# Mutational analysis of a nanobody designed against FliS

The surface covered by the binder was a largely helical face of the flagellar biosynthesis protein FliS, from an unclassified Paracoccaceae bacterium, together with an adjoining loop. The binder was a 113-residue nanobody (VHH). All structures and binding outcomes were computed, and none was tested experimentally.

Target sequence: MKNKFAALHYKKTEKIDVPSSDDAQSILIKCYDELLKSIKSFQDNIVPNTDNLRKKSNSFSKALTIIYTLQSSIDFEKDLNIAKNLFQIYEFTRMALINEFKSCHVEKSLLAASALQEIRDTWRQIS

Starting nanobody sequence: EVQLVESGGGVVQPGGSLRLSCVASRIDISSLFMAWYRQTPGNQRDWLATITSKGKTFYADSVKGRFTVSRDNAKNTVYLQMNSLRPEDTALYYCRDEFEVYWGQGTLVTVSS

Predicted starting complex, target first:
Amino acid sequence: MKNKFAALHYKKTEKIDVPSSDDAQSILIKCYDELLKSIKSFQDNIVPNTDNLRKKSNSFSKALTIIYTLQSSIDFEKDLNIAKNLFQIYEFTRMALINEFKSCHVEKSLLAASALQEIRDTWRQIS
Amino acid sequence: EVQLVESGGGVVQPGGSLRLSCVASRIDISSLFMAWYRQTPGNQRDWLATITSKGKTFYADSVKGRFTVSRDNAKNTVYLQMNSLRPEDTALYYCRDEFEVYWGQGTLVTVSS
């Protein structure tokens, strides 16, 4: 229900009958795919050793950068409740990654990934 | 007002079982990730379990295999089945929407011999 909002915002501004691969919704779905890939890579490399330390760090930094971009793109003017829900899910994801980076233990980032997948799937259905 | 009301707490001996309920009003939980947390005095709230809108479940290591989260969307209710209870499970238990920031009153579980 609340996960449909961002795609609805982009859809309201469309005047073209057939969306292109470069439309805002396509770009947003690609951001989610890259975020989920980065989270997965971070999780797979959670316990540091000499072979994977840079991969863990790079995946972590990439995920945080994508989260920042997504949070900065939220339109609080169109639907405040949807915007707040999105912000809370991105914030939950950010904090889960930070905590797990420190603890070297995957936990709530699995929940974050599930929520992000549901949002992405909702946007695909709207298109 | 959205309300989440926990119930089913009580006093139980070690090795016993309890089933907690969380009934929601003024919000449909069917699209929400619902979670259980617990808190002992002087400590932060510990995450225990989450059930997604699609029914997938996640557990903290400390309760995996002993606790089971479930949902009944028709009753707008989430459950926590707690088995093989230990004295360290004594706490105030809360349910919540995983992505909201508010907490209810909770339900007290006491495990003592």

Residues were numbered sequentially along each chain rather than by an antibody convention. Every mutation was made in the binder. Each variant was built from, and compared with, the best design up to that point, termed the working design.

## S31V, F33M, K54H and F99H

Relative to the working design, these mutations sharply lowered predicted affinity, and no reliable complex was obtained. Binder Phe33 (CDR1) had rested against target Ser114, Ala115 and Glu118, and Phe99 (CDR3) against target Ile89, Phe92 and Ala115. Binder Lys54 (CDR2) had lain along target Glu118, while Ser31 had no stable partner. Replacing both phenyl rings plausibly weakened the nonpolar packing, although the individual effects could not be separated.

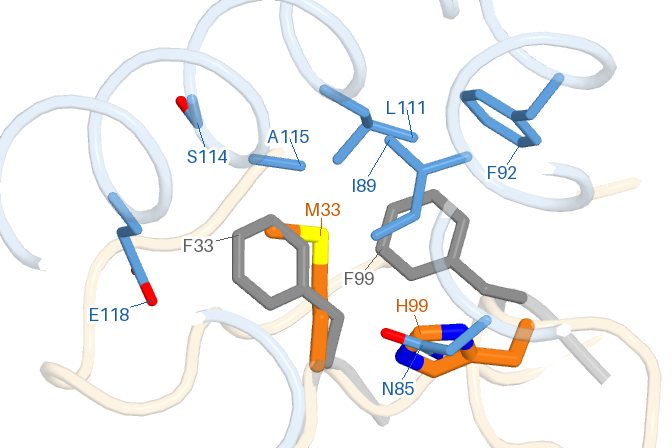
F99H and F33M overlaid on the earlier pose near target Ile89, Phe92, Ala115 and Glu118, with old side chains gray, new ones orange and target residues blue. Each close-up shows one of several predicted models, with close polar atoms joined by dashes; a bond that most other predictions lack is treated as absent in the text.

## S53V and E98D

Against the target, the S53V/E98D form was predicted to perform far worse than the working design, with no dependable binding mode. Binder Ser53 (CDR2) had hydrogen-bonded to target Glu118, which a valine side chain cannot do. Binder Glu98 (CDR3) had leaned on target Phe92 and Leu111, and the shorter aspartate may have brought its charge too near these nonpolar residues.

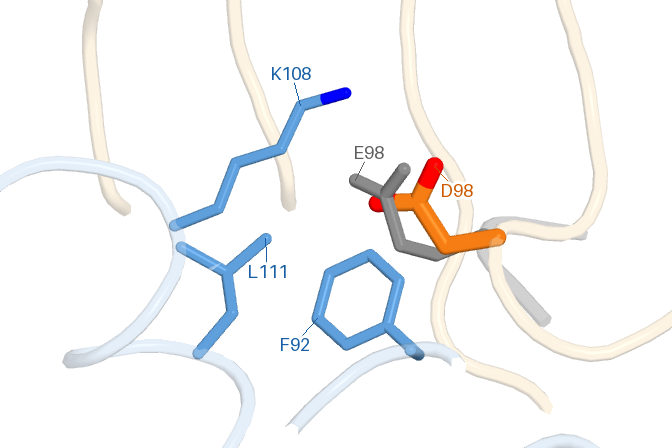
E98D beside target Phe92, Lys108 and Leu111.

## S31T, F33W, T50D and F99P

Modelling of this combination indicated severely impaired binding and left its placement uncertain. Binder Thr50 (CDR2) had contacted target Leu111, an unfavorable neighbor for a charged aspartate. Tryptophan might also have crowded the space occupied by binder Phe33, and proline lacked the reach of Phe99.

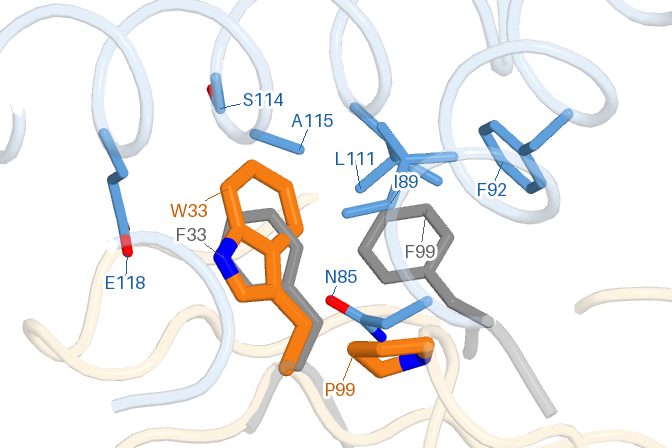
F33W and F99P overlaid on the earlier pose near target Ile89, Phe92, Ala115 and Glu118.

## F33G

F33G alone greatly reduced predicted affinity, and the binder could no longer be positioned reliably. Glycine left no side chain to cover target Ser114, Ala115 and Glu118. This isolated loss suggested that the binder's Phe33 ring was a central support of the interface, perhaps because the small target residues let it lie close to the helix.

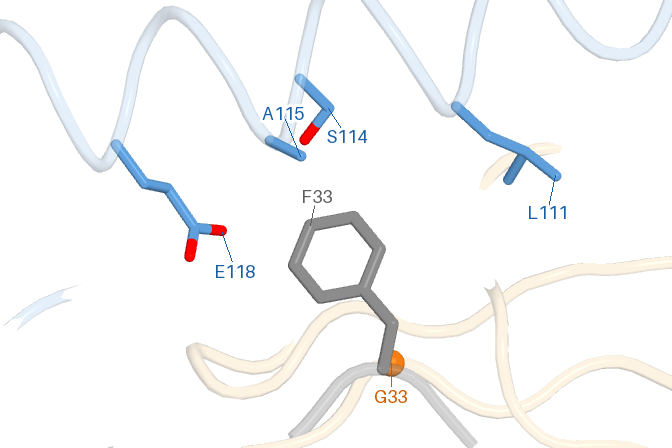
F33G facing target Leu111, Ser114, Ala115 and Glu118.

## F33L, T50V, S53T and F58N

This variant fared far worse than the working design in the prediction and gave no credible complex. Leucine kept binder position 33 nonpolar but lost the flat ring. Asparagine replaced binder Phe58 (CDR2), which had covered target Leu110, Leu111 and Ser114. These changes probably cost packing, and they obscured any effect of the milder T50V and S53T.

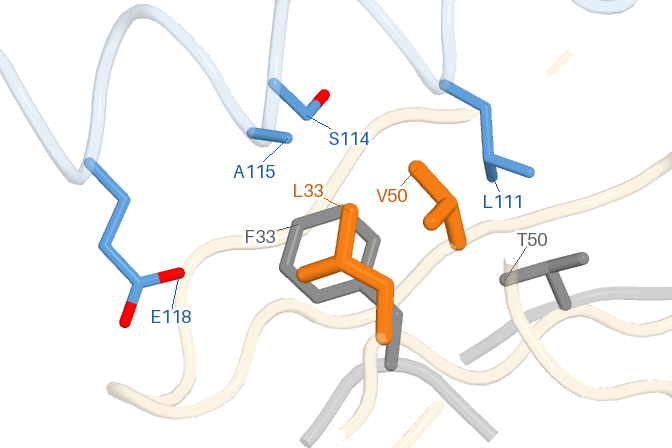
F33L and T50V near target Leu111, Ser114, Ala115 and Glu118.

## I27Q, S53R, F58L and E100W

The computed result for these mutations was a large loss of binding, without a well-defined pose. Binder Ile27 (CDR1) and Glu100 (CDR3) had made no persistent contact. Suspicion therefore fell more on the long arginine introduced opposite target Glu118, and on the removal of the aromatic ring over target Leu110 and Leu111.

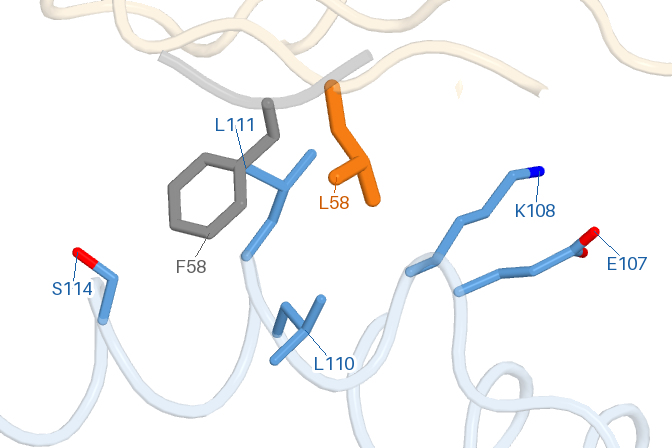
F58L beside target Leu110, Leu111 and Ser114.

## I27R

With I27R, predicted affinity was neither appreciably raised nor lowered, and the mutation was not kept. Neither isoleucine nor arginine engaged the target consistently from this CDR1 position, which probably explained why so large a chemical change was tolerated.

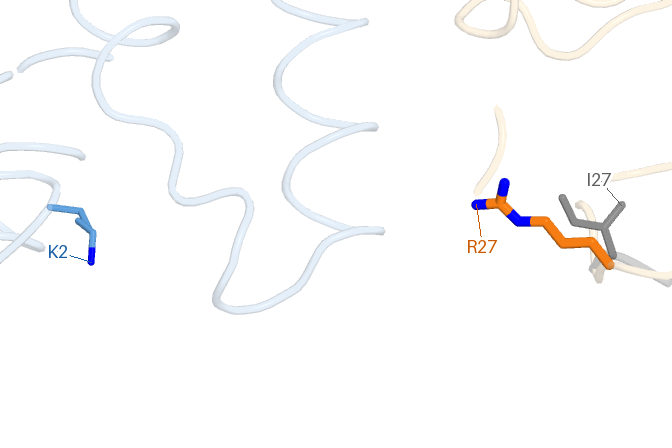
I27R in the vicinity of target Lys2.

## I27L, S31N, S53R and V101Y

This form was expected to bind less well than the working design. Binder Arg53 replaced the serine's hydrogen bond to target Glu118 with a salt bridge, and Tyr101 (CDR3) grazed target Gln88. Binder positions 27 and 31 remained unengaged. The contacts did not explain the decline, but they showed that a new salt bridge did not guarantee a better prediction.

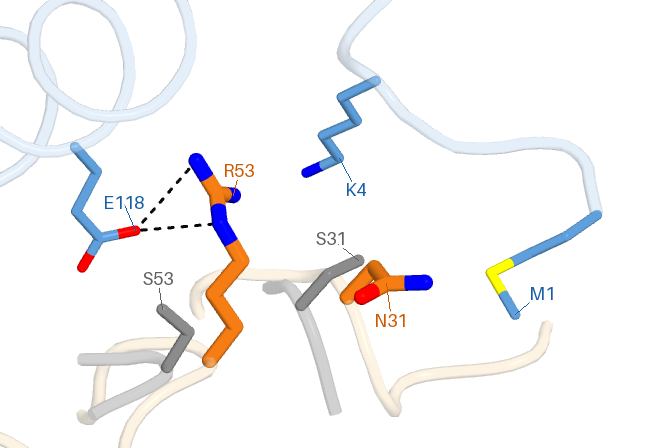
S53R and S31N with target Met1, Lys4 and Glu118.

## K54R, F58Y, E98Q and V101P

Modelling of these mutations indicated improved binding, and all four entered the working design. Binder Arg54 kept the lysine's contact with target Glu118 and added salt bridges to Glu118 and Asp121, a pair suited to its broad guanidinium group. Binder Tyr58 preserved the ring's packing against target Leu110, Leu111 and Ser114 while gaining a hydrogen bond to Ser114. Binder Gln98 still met target Phe92 and Leu111, now without a charge, and Pro101 brushed target Gln88.

Elsewhere, binder framework Tyr37 lost its hydrogen bond to target Lys108, and framework Asp61 came near the like-charged target Glu107. The gains apparently outweighed these costs, though no single mutation could be credited.

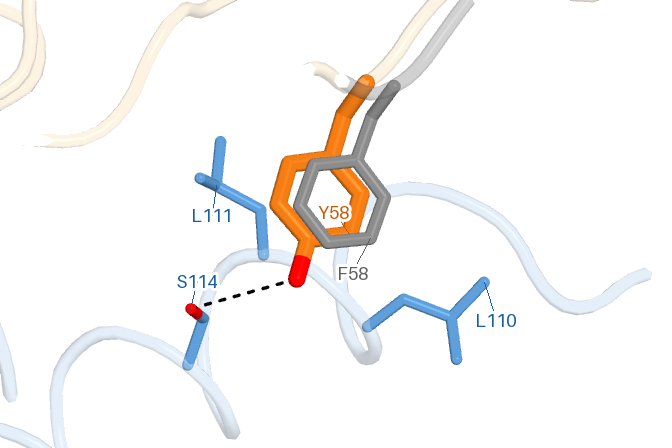
F58Y against target Leu110, Leu111 and Ser114.

## T50I, K56N, Y58F and P101S

Together these mutations markedly lowered predicted affinity and left the binding mode unresolved. Y58F removed the hydroxyl bonded to target Ser114, but phenylalanine had supported a complex in the starting design. The bulkier isoleucine against target Leu111 may therefore have contributed. Binder Lys56 and Pro101 had only skimmed target Ser114 and Gln88, respectively.

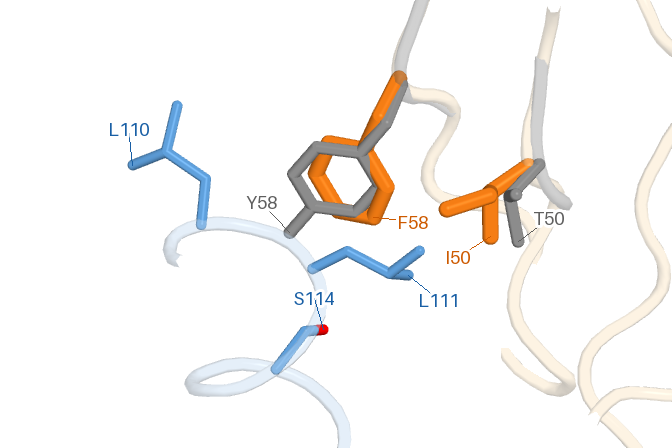
Y58F and T50I overlaid on the earlier pose near target Leu110, Leu111 and Ser114.

## Y58L and F99R

The Y58L/F99R form was predicted to perform much worse than the working design and could not be placed with confidence. Leucine gave up both the ring and the hydroxyl at binder position 58. Arginine put a charge where binder Phe99 had met target Ile89, Phe92 and Ala115, a patch that presumably could not compensate for it.

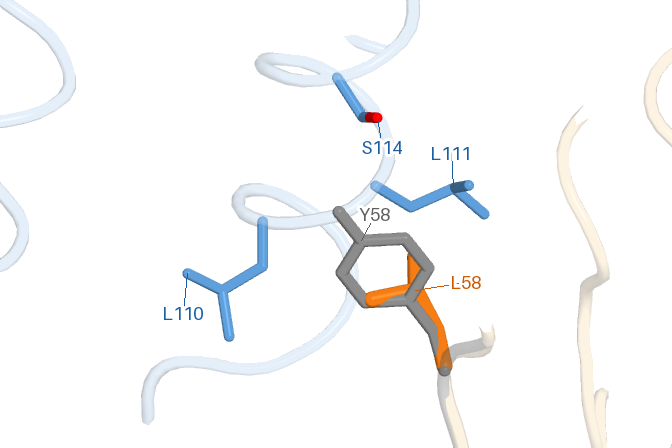
Y58L overlaid on the earlier pose near target Leu110, Leu111 and Ser114.

## L32K

For L32K, computed binding was essentially unaltered, and the working design stood. Binder position 32 (CDR1) had no lasting target contact with either side chain. Binder Gln98 lost its contact with target Phe92, apparently at little cost.

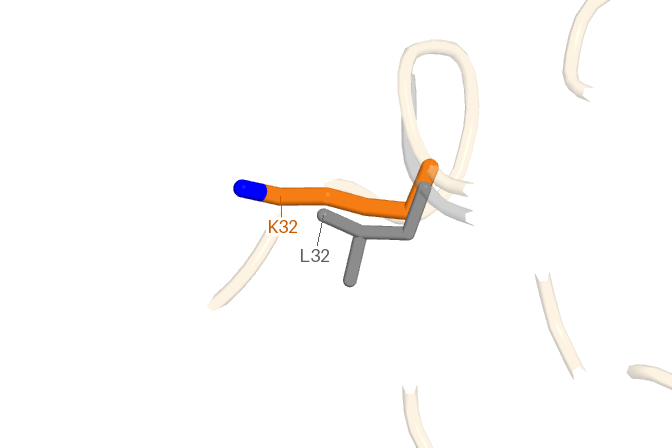
L32K, with no target residue close enough to be drawn.

## F33V, S53N, Y58W and F99E

These mutations reduced predicted affinity drastically, and no trustworthy pose emerged. Valine offered much less surface than binder Phe33, which by then also contacted target Leu111, and glutamate placed a charge at the nonpolar site of binder Phe99. Asparagine and tryptophan could still donate hydrogen bonds, but perhaps not with the geometry needed for target Glu118 and Ser114.

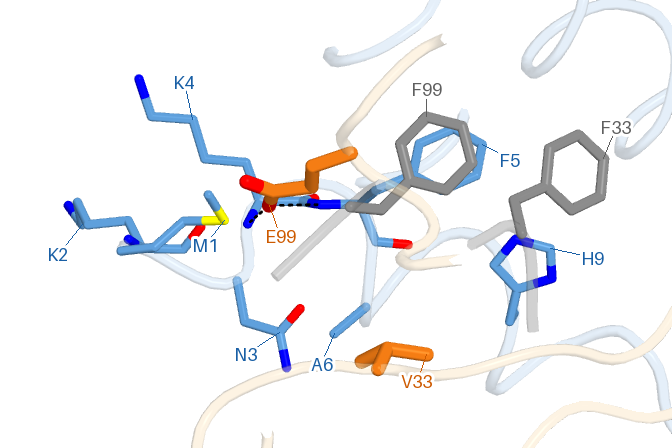
F99E and F33V shown with target residues Met1 to Ala6 and His9.

## I29V

The I29V form outperformed the working design in predicted binding and replaced it. Neither side chain at this CDR1 position made steady contact with the target, so the contacts offered no explanation. An indirect effect on the loop carrying binder Phe33 was possible but not demonstrated.

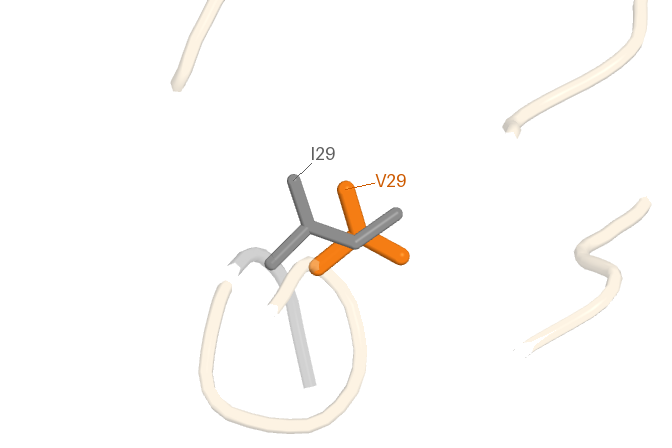
I29V, with no target residue within drawing range.

## T50V

Modelling of T50V indicated impaired binding, and threonine was retained. Valine still contacted target Leu111, and binder Asp97 gained a salt bridge to target Lys4, so the contacts did not account for the loss. Because the two side chains are similar in shape, the threonine hydroxyl may have mattered, possibly within the binder itself.

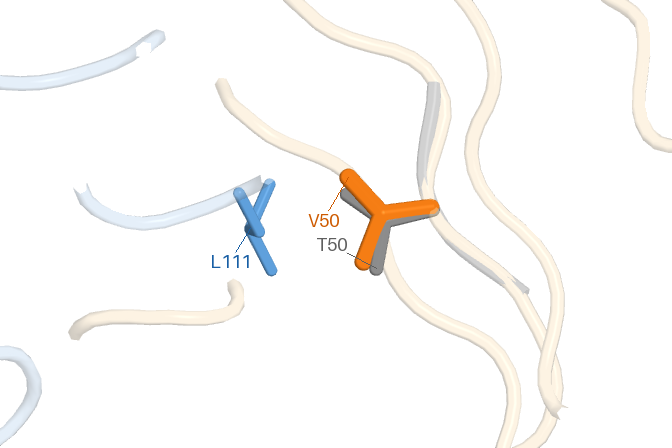
T50V beside target Leu111, with the old binder overlaid on the new pose.

## S53T and E100G

This pair raised predicted affinity, and both mutations were carried forward. Binder Thr53 preserved the hydrogen bond to target Glu118, while Gly100 came lightly against target Asn85. The added methyl group may have steadied the hydroxyl, or glycine may have let CDR3 settle closer. The effects were not separated, but S53T had evidently not been sufficient to spoil the earlier variant containing F33L and F58N in every setting.

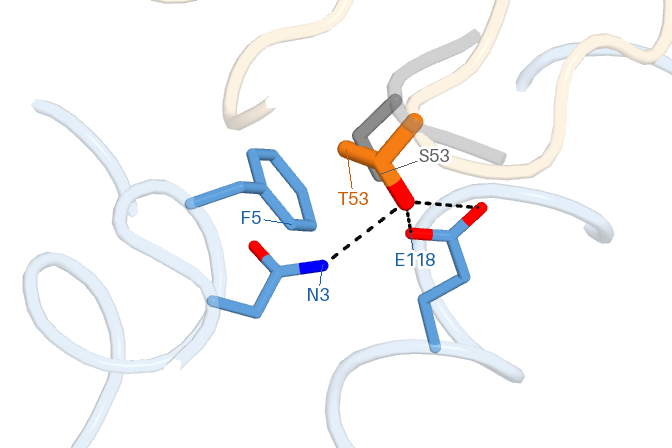
S53T with target Asn3, Phe5 and Glu118.

## D28I, S31T, L32K and G100S

This variant was predicted to bind more weakly than the working design and was set aside. The faint contacts of binder Ser31 with target Lys4 and of binder Gly100 with target Asn85 disappeared, while binder positions 28 and 32 stayed unengaged. Such marginal losses explained little, and altered loop conformations may have contributed.

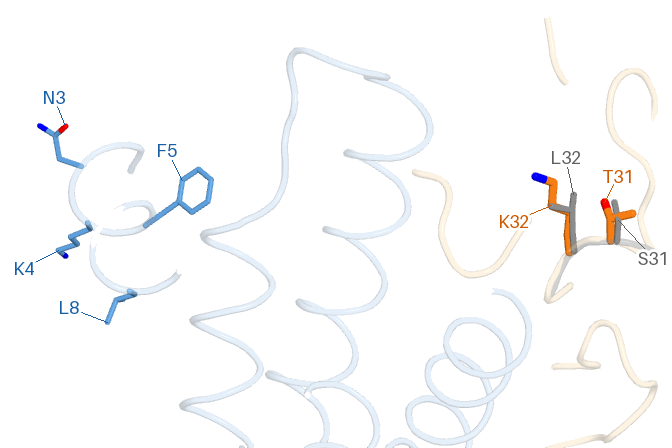
S31T and L32K near target Asn3, Lys4, Phe5 and Leu8.

## Overall best design

The best design carried I29V, S53T, K54R, F58Y, E98Q, E100G and V101P. Its predicted binding was far better than that of the starting nanobody, and its interface was modelled with confidence.

Final nanobody sequence: EVQLVESGGGVVQPGGSLRLSCVASRIDVSSLFMAWYRQTPGNQRDWLATITTRGKTYYADSVKGRFTVSRDNAKNTVYLQMNSLRPEDTALYYCRDQFGPYWGQGTLVTVSS

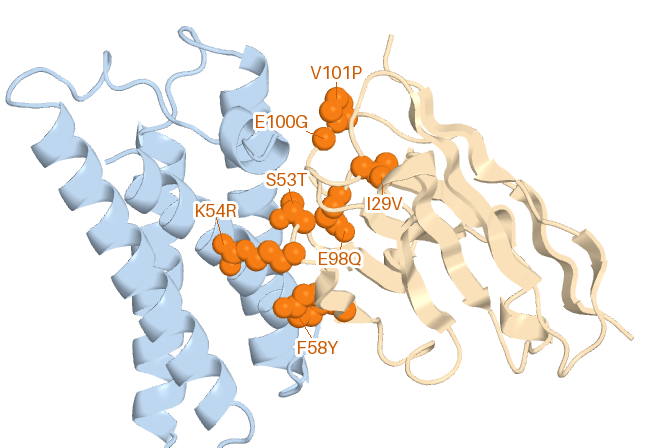
The whole final complex, with the target pale blue, the binder pale orange and side chains differing from the start as orange spheres.

## What the predictions favored at this surface

The predictions favored aromatic cover of the target's nonpolar face. Binder Phe33 lay over target Leu111, Ser114, Ala115 and Glu118, and binder Phe99 over target Gln88, Ile89, Phe92 and Ala115. Binder Tyr58 covered target Leu110 and Leu111 and hydrogen-bonded to Ser114. The evidence was most direct for position 33, the only one of these mutated alone.

At the target's acidic edge, the preferred arrangement was a small hydroxyl-bearing side chain at binder position 53, bonded to Glu118, with arginine at position 54 bridging Glu118 and Asp121. Against target Leu111, threonine was favored over valine at binder position 50, and neutral Gln98 was accommodated. The binder framework also contributed, with Trp47 against target Glu107, Lys108 and Leu111, and Asp61 hydrogen-bonded to target His105 and, through a backbone contact, Glu107.

The predictions argued against replacing binder Phe33 or Phe99, putting anything other than tyrosine or phenylalanine at position 58, or placing charge against the nonpolar patch, although most such changes were seen only in combination. Added salt bridges alone were a poor guide to computed binding, and positions without target contacts could not be assumed neutral.